A small protein surface made of helices and short loops poses a double chemical problem: a binder must fit closely enough to exclude water from the nonpolar side chains, while compensating any polar groups that it buries along with them. The surface here belonged to the bacterial phosphocarrier protein HPr, and the binder was a helical miniprotein of 65 residues.

The target sequence was: MDVVQNLKIMNKLGLHARAAAKIVELANSHRSKLYLKKDGHEVDGDSILSILTLACPRGSEVQARIVGEDSEQFMLALQDLFERRFGEHQ

The starting binder sequence was: MKYEEAIKRAAKIAKKHPELEDFIVEAGDEGPEILLEFLSKIEDEDITDEEAVEELFEEVREMAQ

Computed backbone of the complex, before any changes:
């Protein structure tokens, strides 16, 4: 089952190394596959380096596409992670 | 070399050495720091891909102990 959602980058540093690592950690804890897309460029959400190639600053939107059995649960957790600014205070 | 170019070089290295990202993940909370140091080395130093990977493996081993 595929779920698709646009997510906004709210943290000050954007989708940098630590944020990317938290996304990959979340992806590794779920069975569904995550893909992130920005400006026509789509990357695997299970690779920190691939995520970094998106170059998403604060205020950007990224489209998350999750495919698999637990896609709805994964998407909810991913939305929560973005809303918490990847655990960053700014 | 700019940060964005270093990321693209690192992504190519990771395709040749898939264990590179596995080691970063296994380092847990320290993984992002290890990755940033790796990126800084290939950005600033005249180092081959193989040399950079070996230095990262040594650093990850030290952190796992």
């Amino acid at each position: 089952m595929d779920v698709v959602q646009n997510l906004k980058i709210m943290n000050k540093l954007g989708l940098h190394a630590r944020a990317a690592a938290k996304i990959v950690e979340l992806a590794n804890s779920h069975r569904s596959k995550l893909y992130l897309k920005k400006d026509g460029h789509e990357v695997d959400g299970d690779s920190i380096l691939s995520i970094l190639t998106l170059a998403c600053p604060r205020g950007s939107e990224v489209q998350a596409r999750i495919v698999g059995e637990d896609s709805e649960q994964f998407m909810l957790a991913l939305q929560d992670l973005f809303e918490r600014r990847f655990g960053e205070h700014q | 070399m700019k940060y964005e170019e270093a990321i693209k070089r690192a992504a190519k290295i990771a395709k040749k050495h898939p264990e590179l990202e596995d080691f970063i993940v296994e380092a847990g909370d320290e993984g992002p720091e290890i990755l940033l140091e790796f990126l800084s080395k290939i950005e600033d130093e005249d180092i081959t891909d193989e040399e950079a990977v070996e230095e990262l493996f040594e650093e990850v081993r030290e952190m796992a102990q």

All complexes were modelled, and every binding outcome was predicted from them rather than measured. Each mutant carried substitutions in the binder and was compared with the baseline, the best design up to that point. Target residues are marked below as belonging to HPr.

The first mutant had leucine in place of Pro32, in helix 3, and lysine in place of Glu45, in a loop. Neither original residue had assignable contacts, since the starting binder could not be placed reliably on HPr. The pair was predicted to boost binding and became the baseline. Leu32 lay against HPr Leu52, while Lys45 made no consistent contact. Leucine may have supplied nonpolar surface and a more regular helix, although the substitutions were not tested apart.

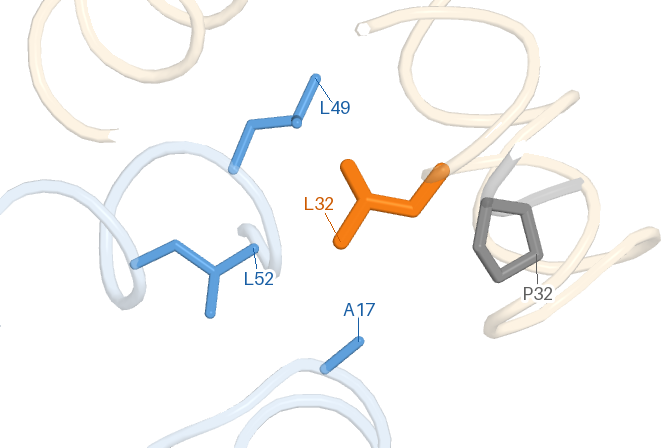
Leucine (orange) in place of Pro32 (gray), with HPr Ala17, Leu49 and Leu52 in blue. Dashes in these pictures mark polar contacts in a single prediction; the discussion ignores those that don't recur across predictions.

Valine was next put in place of Glu21, a helix 2 residue that touched HPr Ser47 and Ile48, hydrogen-bonding to the serine and to the isoleucine backbone. This was expected to hurt greatly. No reliable complex emerged, plausibly because a valine side chain cannot accept hydrogen bonds.

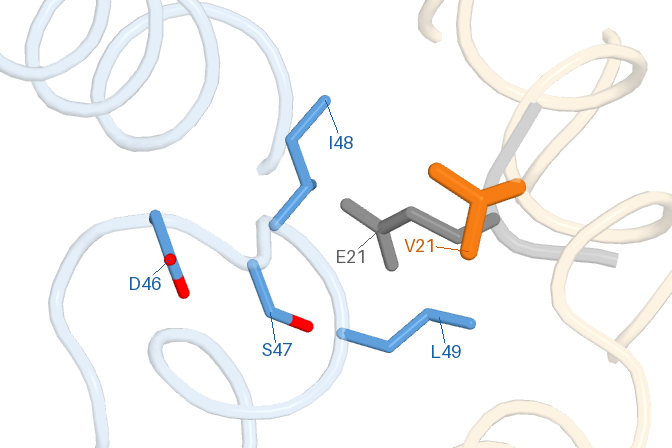
Valine in place of Glu21, beside HPr Asp46, Ser47, Ile48 and Leu49.

In helix 1, phenylalanine was tried in place of Ala10, which rested against HPr Leu49. Predicted binding diminished sharply. The binder no longer had a well-defined position, suggesting that the ring needed more room than the methyl group had occupied.

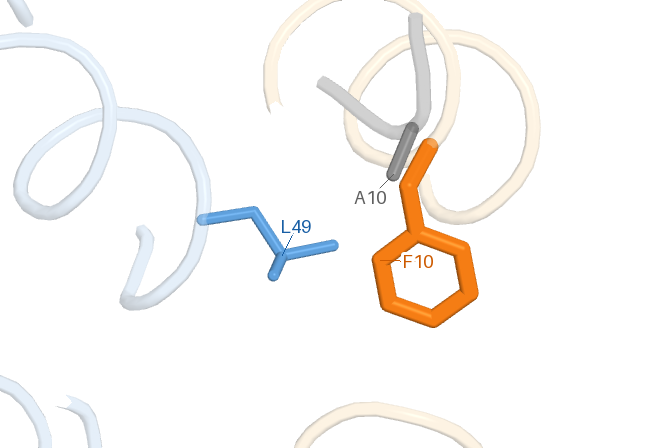
Phenylalanine in place of Ala10, with HPr Leu49.

Another mutant combined tyrosine in place of Ile7 with glutamine in place of Asp29. Ile7, in helix 1, had contacted HPr Leu52 and Thr53, and Asp29, in helix 3, had formed a salt bridge with HPr Arg18. Together they were expected to hurt badly, and the docking became uncertain. Either the added aromatic bulk or the lost charge could have been responsible.

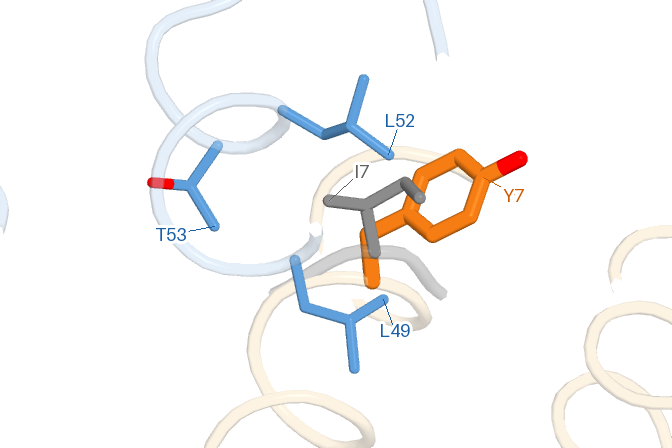
Tyrosine in place of Ile7, near HPr Leu49, Leu52 and Thr53.

Phenylalanine in place of Leu56 altered a helix 4 position with no persistent contact with the target. It was predicted to boost binding substantially and was carried forward. Phe56 also stayed off the interface, but Val25 now met HPr Ile48, and Asp29 touched and hydrogen-bonded to HPr His16. Direct contact could not explain the gain; the ring may have adjusted how the binder's helices sat together.

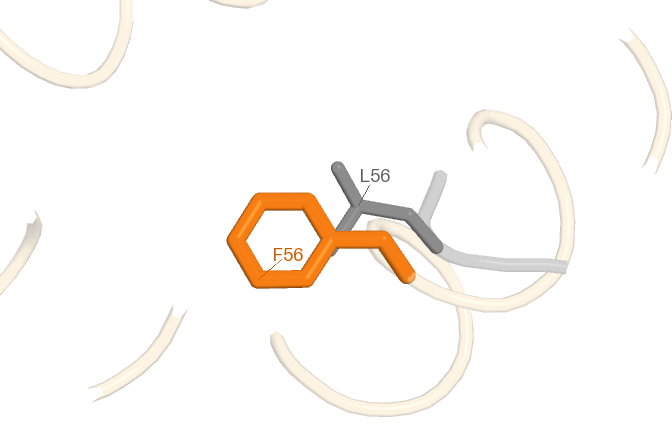
Phenylalanine in place of Leu56, with no HPr residue near enough to be drawn.

Leucine was then introduced in place of Asp29, which in this baseline lay against HPr His16 and Ala17 and hydrogen-bonded to that histidine and to the backbone of HPr Ala17 and Arg18. The change was expected to hurt severely. The model gave no dependable arrangement, probably because leucine, though similarly branched, has no oxygens to pair with these polar groups.

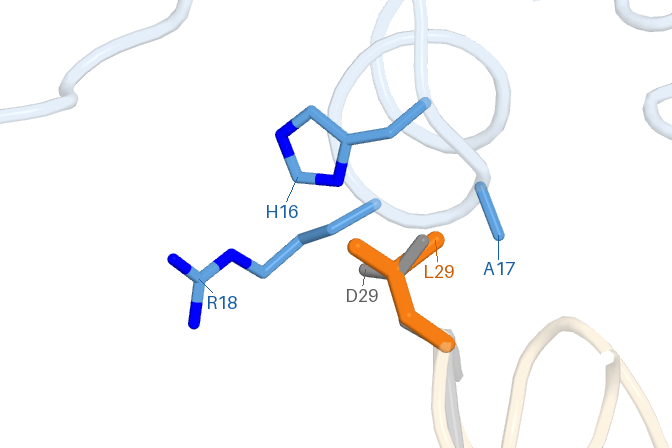
Leucine in place of Asp29, with HPr His16, Ala17 and Arg18.

Methionine in place of Ala11 lengthened another helix 1 side chain that touched HPr Leu49. It was predicted to diminish binding greatly, and the binder's placement became unclear. Even a flexible chain appeared to be too large here.

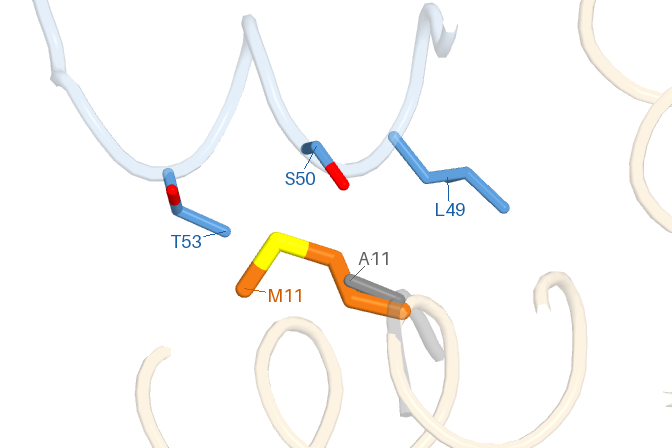
Methionine in place of Ala11, near HPr Leu49, Ser50 and Thr53.

With leucine in place of Glu21, the hydrogen-bonding partner of HPr Ser47 and the HPr Ile48 backbone, expected binding fell steeply. As with valine, no trustworthy complex was obtained. A larger hydrocarbon apparently could not make up for the carboxylate, despite the nonpolar neighbours.

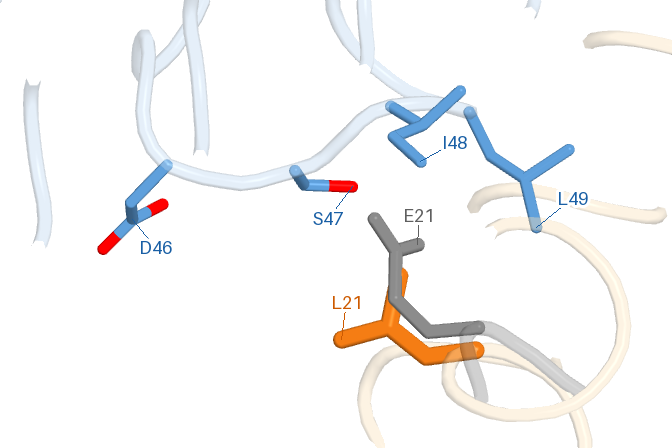
Leucine in place of Glu21, alongside HPr Asp46 through Leu49.

Isoleucine in place of Ala11 was paired with serine in place of Gly28. The alanine had abutted HPr Leu49, whereas the glycine, in a loop, only grazed HPr Ala17. This combination was expected to hurt considerably and left the binding mode unresolved. Crowding at position 11 would agree with the methionine result, though serine might also have strained the loop.

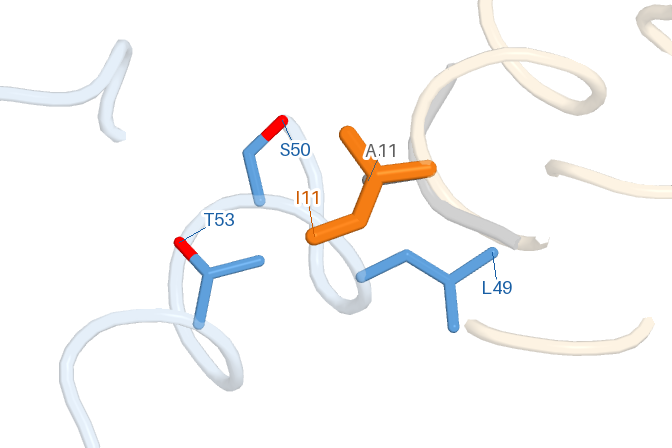
Isoleucine in place of Ala11, with HPr Leu49, Ser50 and Thr53.

Alanine in place of Val25 shortened a helix 2 side chain that leaned on HPr Ile48. The prediction was a large boost to binding, and the mutant became the baseline. Ala25 only brushed that isoleucine, but the backbone of the binder's Ala27 gained a hydrogen bond to HPr Arg18. Removing bulk may have let the surrounding surfaces settle together more favourably.

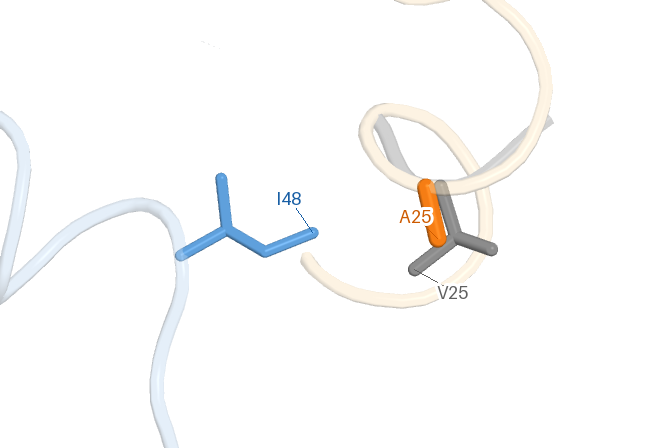
Alanine in place of Val25, next to HPr Ile48.

The following mutant carried arginine in place of Tyr3 and aspartate in place of Glu21. Tyr3, in helix 1, had no stable contact; Glu21 touched HPr Ser47, Ile48 and Leu49, hydrogen-bonding to the serine and to the backbone of the other two. The pair was expected to help, and both were retained. Arg3 found no steady partner, Asp21 kept the glutamate's contacts, and Leu35 reached HPr Leu49, although the Ala27 hydrogen bond disappeared. The shorter acid may have held the same groups with less flexibility, but a contribution from Arg3 could not be excluded.

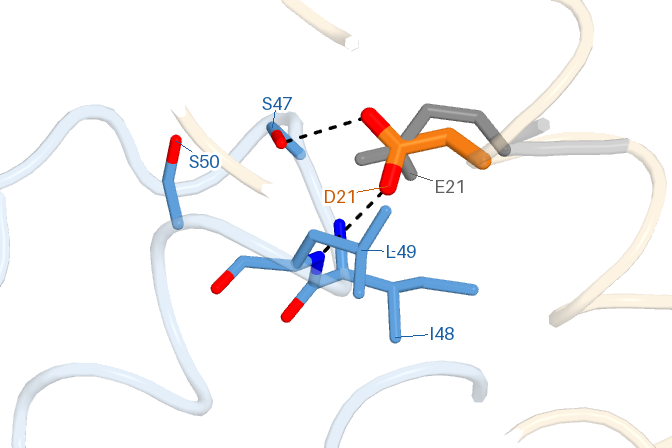
Aspartate in place of Glu21, with HPr Ser47, Ile48, Leu49 and Ser50.

Leucine in place of Ala10 was combined with glutamine in place of Leu20, in helix 2. The original residues both faced HPr Leu49, the alanine in full contact and Leu20 only marginally. Binding was predicted to diminish markedly. Both new side chains met that leucine, and Lys15 gained a salt bridge with HPr Asp44, but Ile7 lost HPr Thr53 and Leu35 lost HPr Leu49. Extra bulk at position 10 may have shifted the binder, though the glutamine's share was unknown.

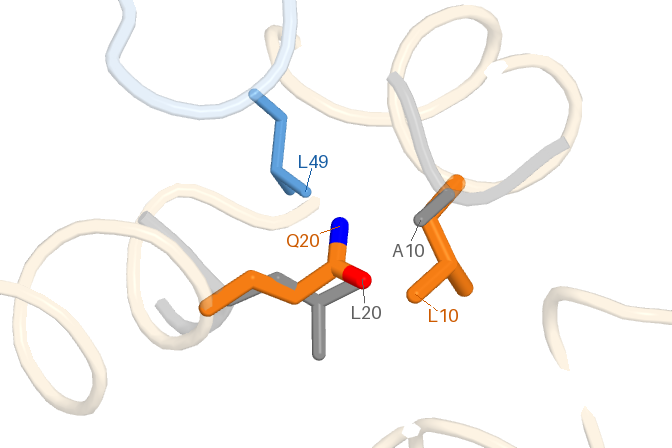
Leucine in place of Ala10 and glutamine in place of Leu20, around HPr Leu49.

Tryptophan was tested in place of Asp21, which hydrogen-bonded to HPr Ser47 and the backbone of HPr Ile48 and Leu49. It was expected to hurt greatly, and no convincing docking remained. The indole was presumably both too large and unable to accept those bonds.

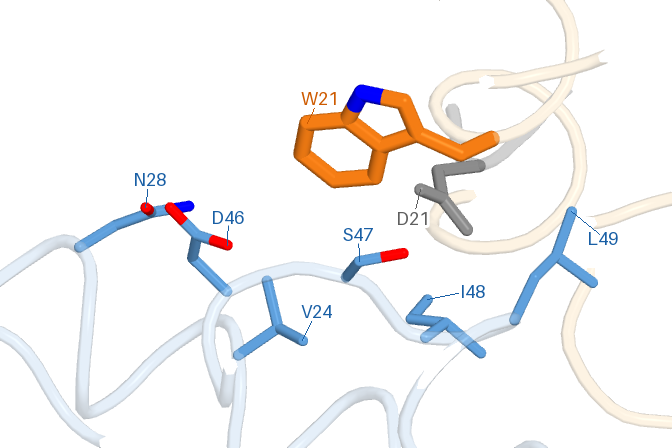
Tryptophan in place of Asp21, among HPr Val24, Asn28 and Asp46 through Leu49.

Threonine in place of Asp21, at the same hydrogen-bonding site, came with aspartate in place of Ser40, a helix 3 residue without a regular target contact. Predicted binding was much diminished, and the complex was poorly defined. A neutral hydroxyl was probably an inadequate replacement for the carboxylate, although Asp40 might also have destabilised its helix.

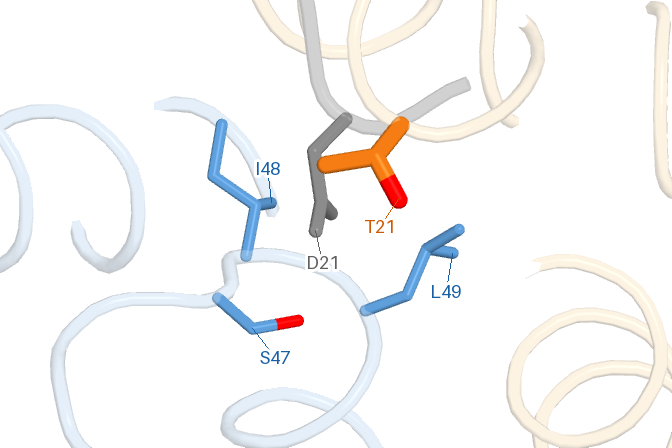
Threonine in place of Asp21, beside HPr Ser47, Ile48 and Leu49.

Glutamine in place of Ile24 was examined together with glutamate in place of Asp29. Ile24, in helix 2, had covered HPr Ile48 and Leu49, while Asp29 hydrogen-bonded to HPr His16 and the HPr Ala17 backbone. The pair was expected to hurt substantially. Gln24 retained only HPr Ile48; Glu29 bonded to the backbone of HPr Ala17 and Arg18 but lost the histidine; and Leu32 parted from HPr Ala17. Polarity at a hydrophobic contact, an overlong acid, or both could have accounted for the decline.

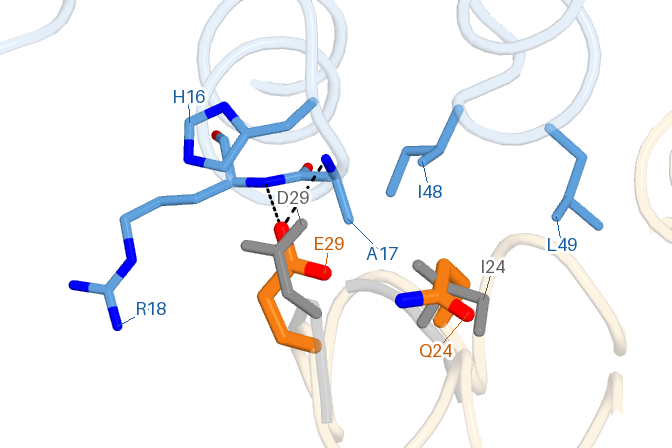
Glutamine in place of Ile24 and glutamate in place of Asp29, with HPr His16, Ala17, Arg18, Ile48 and Leu49.

The same residues, with the same baseline contacts, were changed again using methionine in place of Ile24 and leucine in place of Asp29. This was predicted to diminish binding heavily, and the binder could not be positioned with confidence. Because leucine at position 29 had done likewise alone, little could be inferred about methionine.

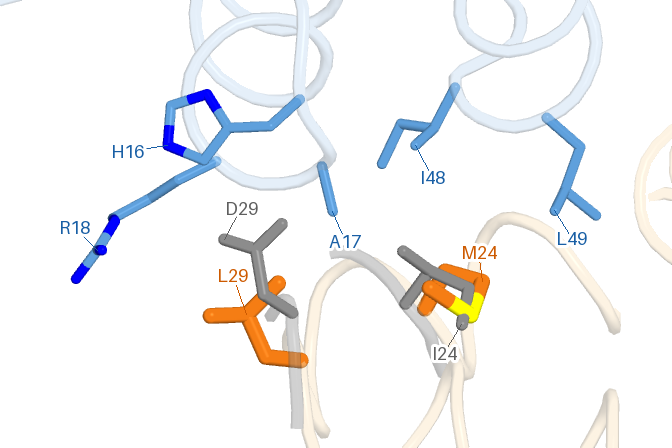
Methionine in place of Ile24 and leucine in place of Asp29, near HPr His16, Ala17, Arg18, Ile48 and Leu49.

Methionine in place of Ala10, a neighbour of HPr Leu49, was expected to hurt. Met10 preserved that contact, but Leu32 separated from HPr Ala17 and Leu35 from HPr Leu49. A flexible chain was perhaps easier to accommodate than phenylalanine had been, while still displacing nearby packing.

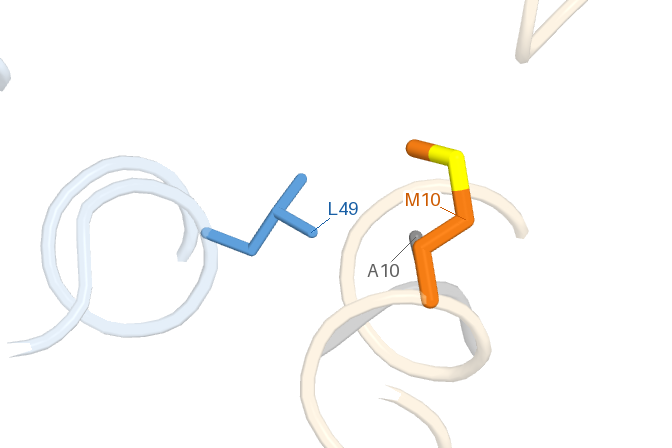
Methionine in place of Ala10, with HPr Leu49.

One residue along, leucine was put in place of Ala11, which also bore on HPr Leu49. Modelled binding diminished sharply. Leu11 touched both HPr Leu49 and Ser50, and Asp29 formed a salt bridge with HPr Arg18, yet Ile7 lost HPr Thr53 and Leu35 lost HPr Leu49. The larger side chain seemed to act as a wedge, gaining local contact at the expense of the wider fit.

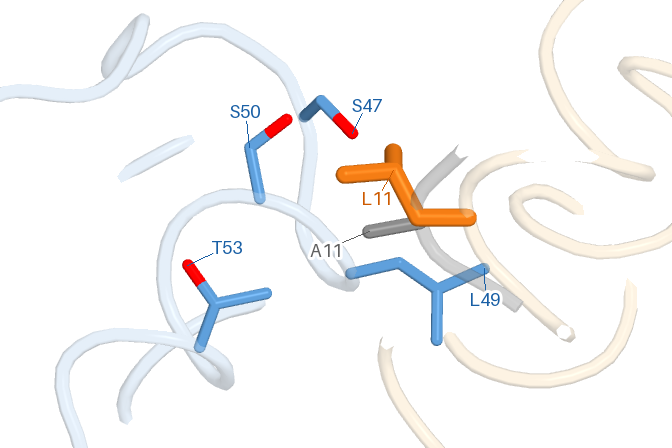
Leucine in place of Ala11, near HPr Ser47, Leu49, Ser50 and Thr53.

Leucine in place of Asp21 and asparagine in place of Asp29 replaced the acids that hydrogen-bonded around HPr Ser47 and His16, respectively. The combination was expected to hurt severely and yielded no reliable complex. Leucine had already been unfavourable at position 21, so the effect of asparagine remained open.

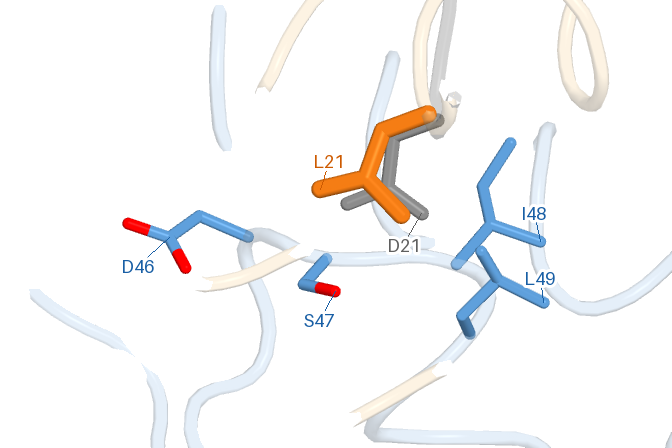
Leucine in place of Asp21, with HPr Asp46, Ser47, Ile48 and Leu49.

The best design overall was therefore the mutant that added Arg3 and Asp21 to the previously retained Leu32, Lys45, Phe56 and Ala25. It had a confidently modelled interface and was predicted to bind far better than the starting binder.

Its sequence was: MKREEAIKRAAKIAKKHPELDDFIAEAGDEGLEILLEFLSKIEDKDITDEEAVEEFFEEVREMAQ

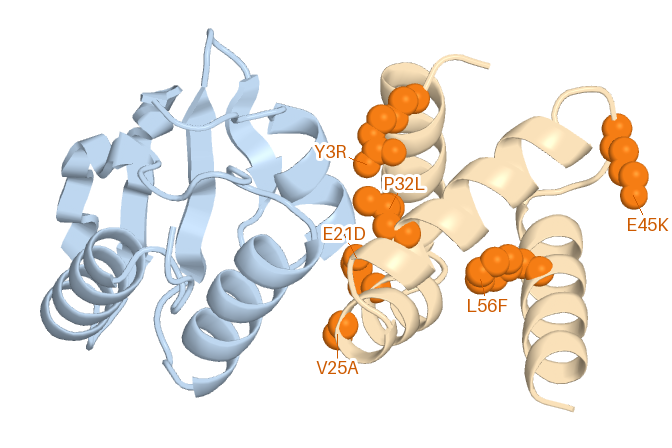
The whole final complex, with HPr in pale blue, the binder in pale orange and side chains differing from the start as orange spheres.

Taken together, the predictions favoured a close-fitting aliphatic surface accompanied by precisely placed acids. The binder's Ile7, Ile24, Leu32 and Leu35 covered the patch formed by HPr Ala17, Ile48, Leu49, Leu52 and Thr53, with the binder's Lys8 also resting on the threonine. A carboxylate at position 21, whether aspartate or glutamate, engaged HPr Ser47 and the adjoining backbone, while Asp29 engaged HPr His16 and the backbone beside it. Both acids lay at the starts of target helices, where exposed amide groups generally suit a negative charge.

Small side chains were preferred between these contacts: alanine at positions 10 and 11, against HPr Leu49, and at position 25, beside HPr Ile48. Away from the interface, phenylalanine was favoured over leucine at position 56. The changes to avoid, on these predictions, were replacing either acid with a hydrophobic residue and enlarging the alanines that faced HPr Leu49, even when the larger residue made additional contacts of its own.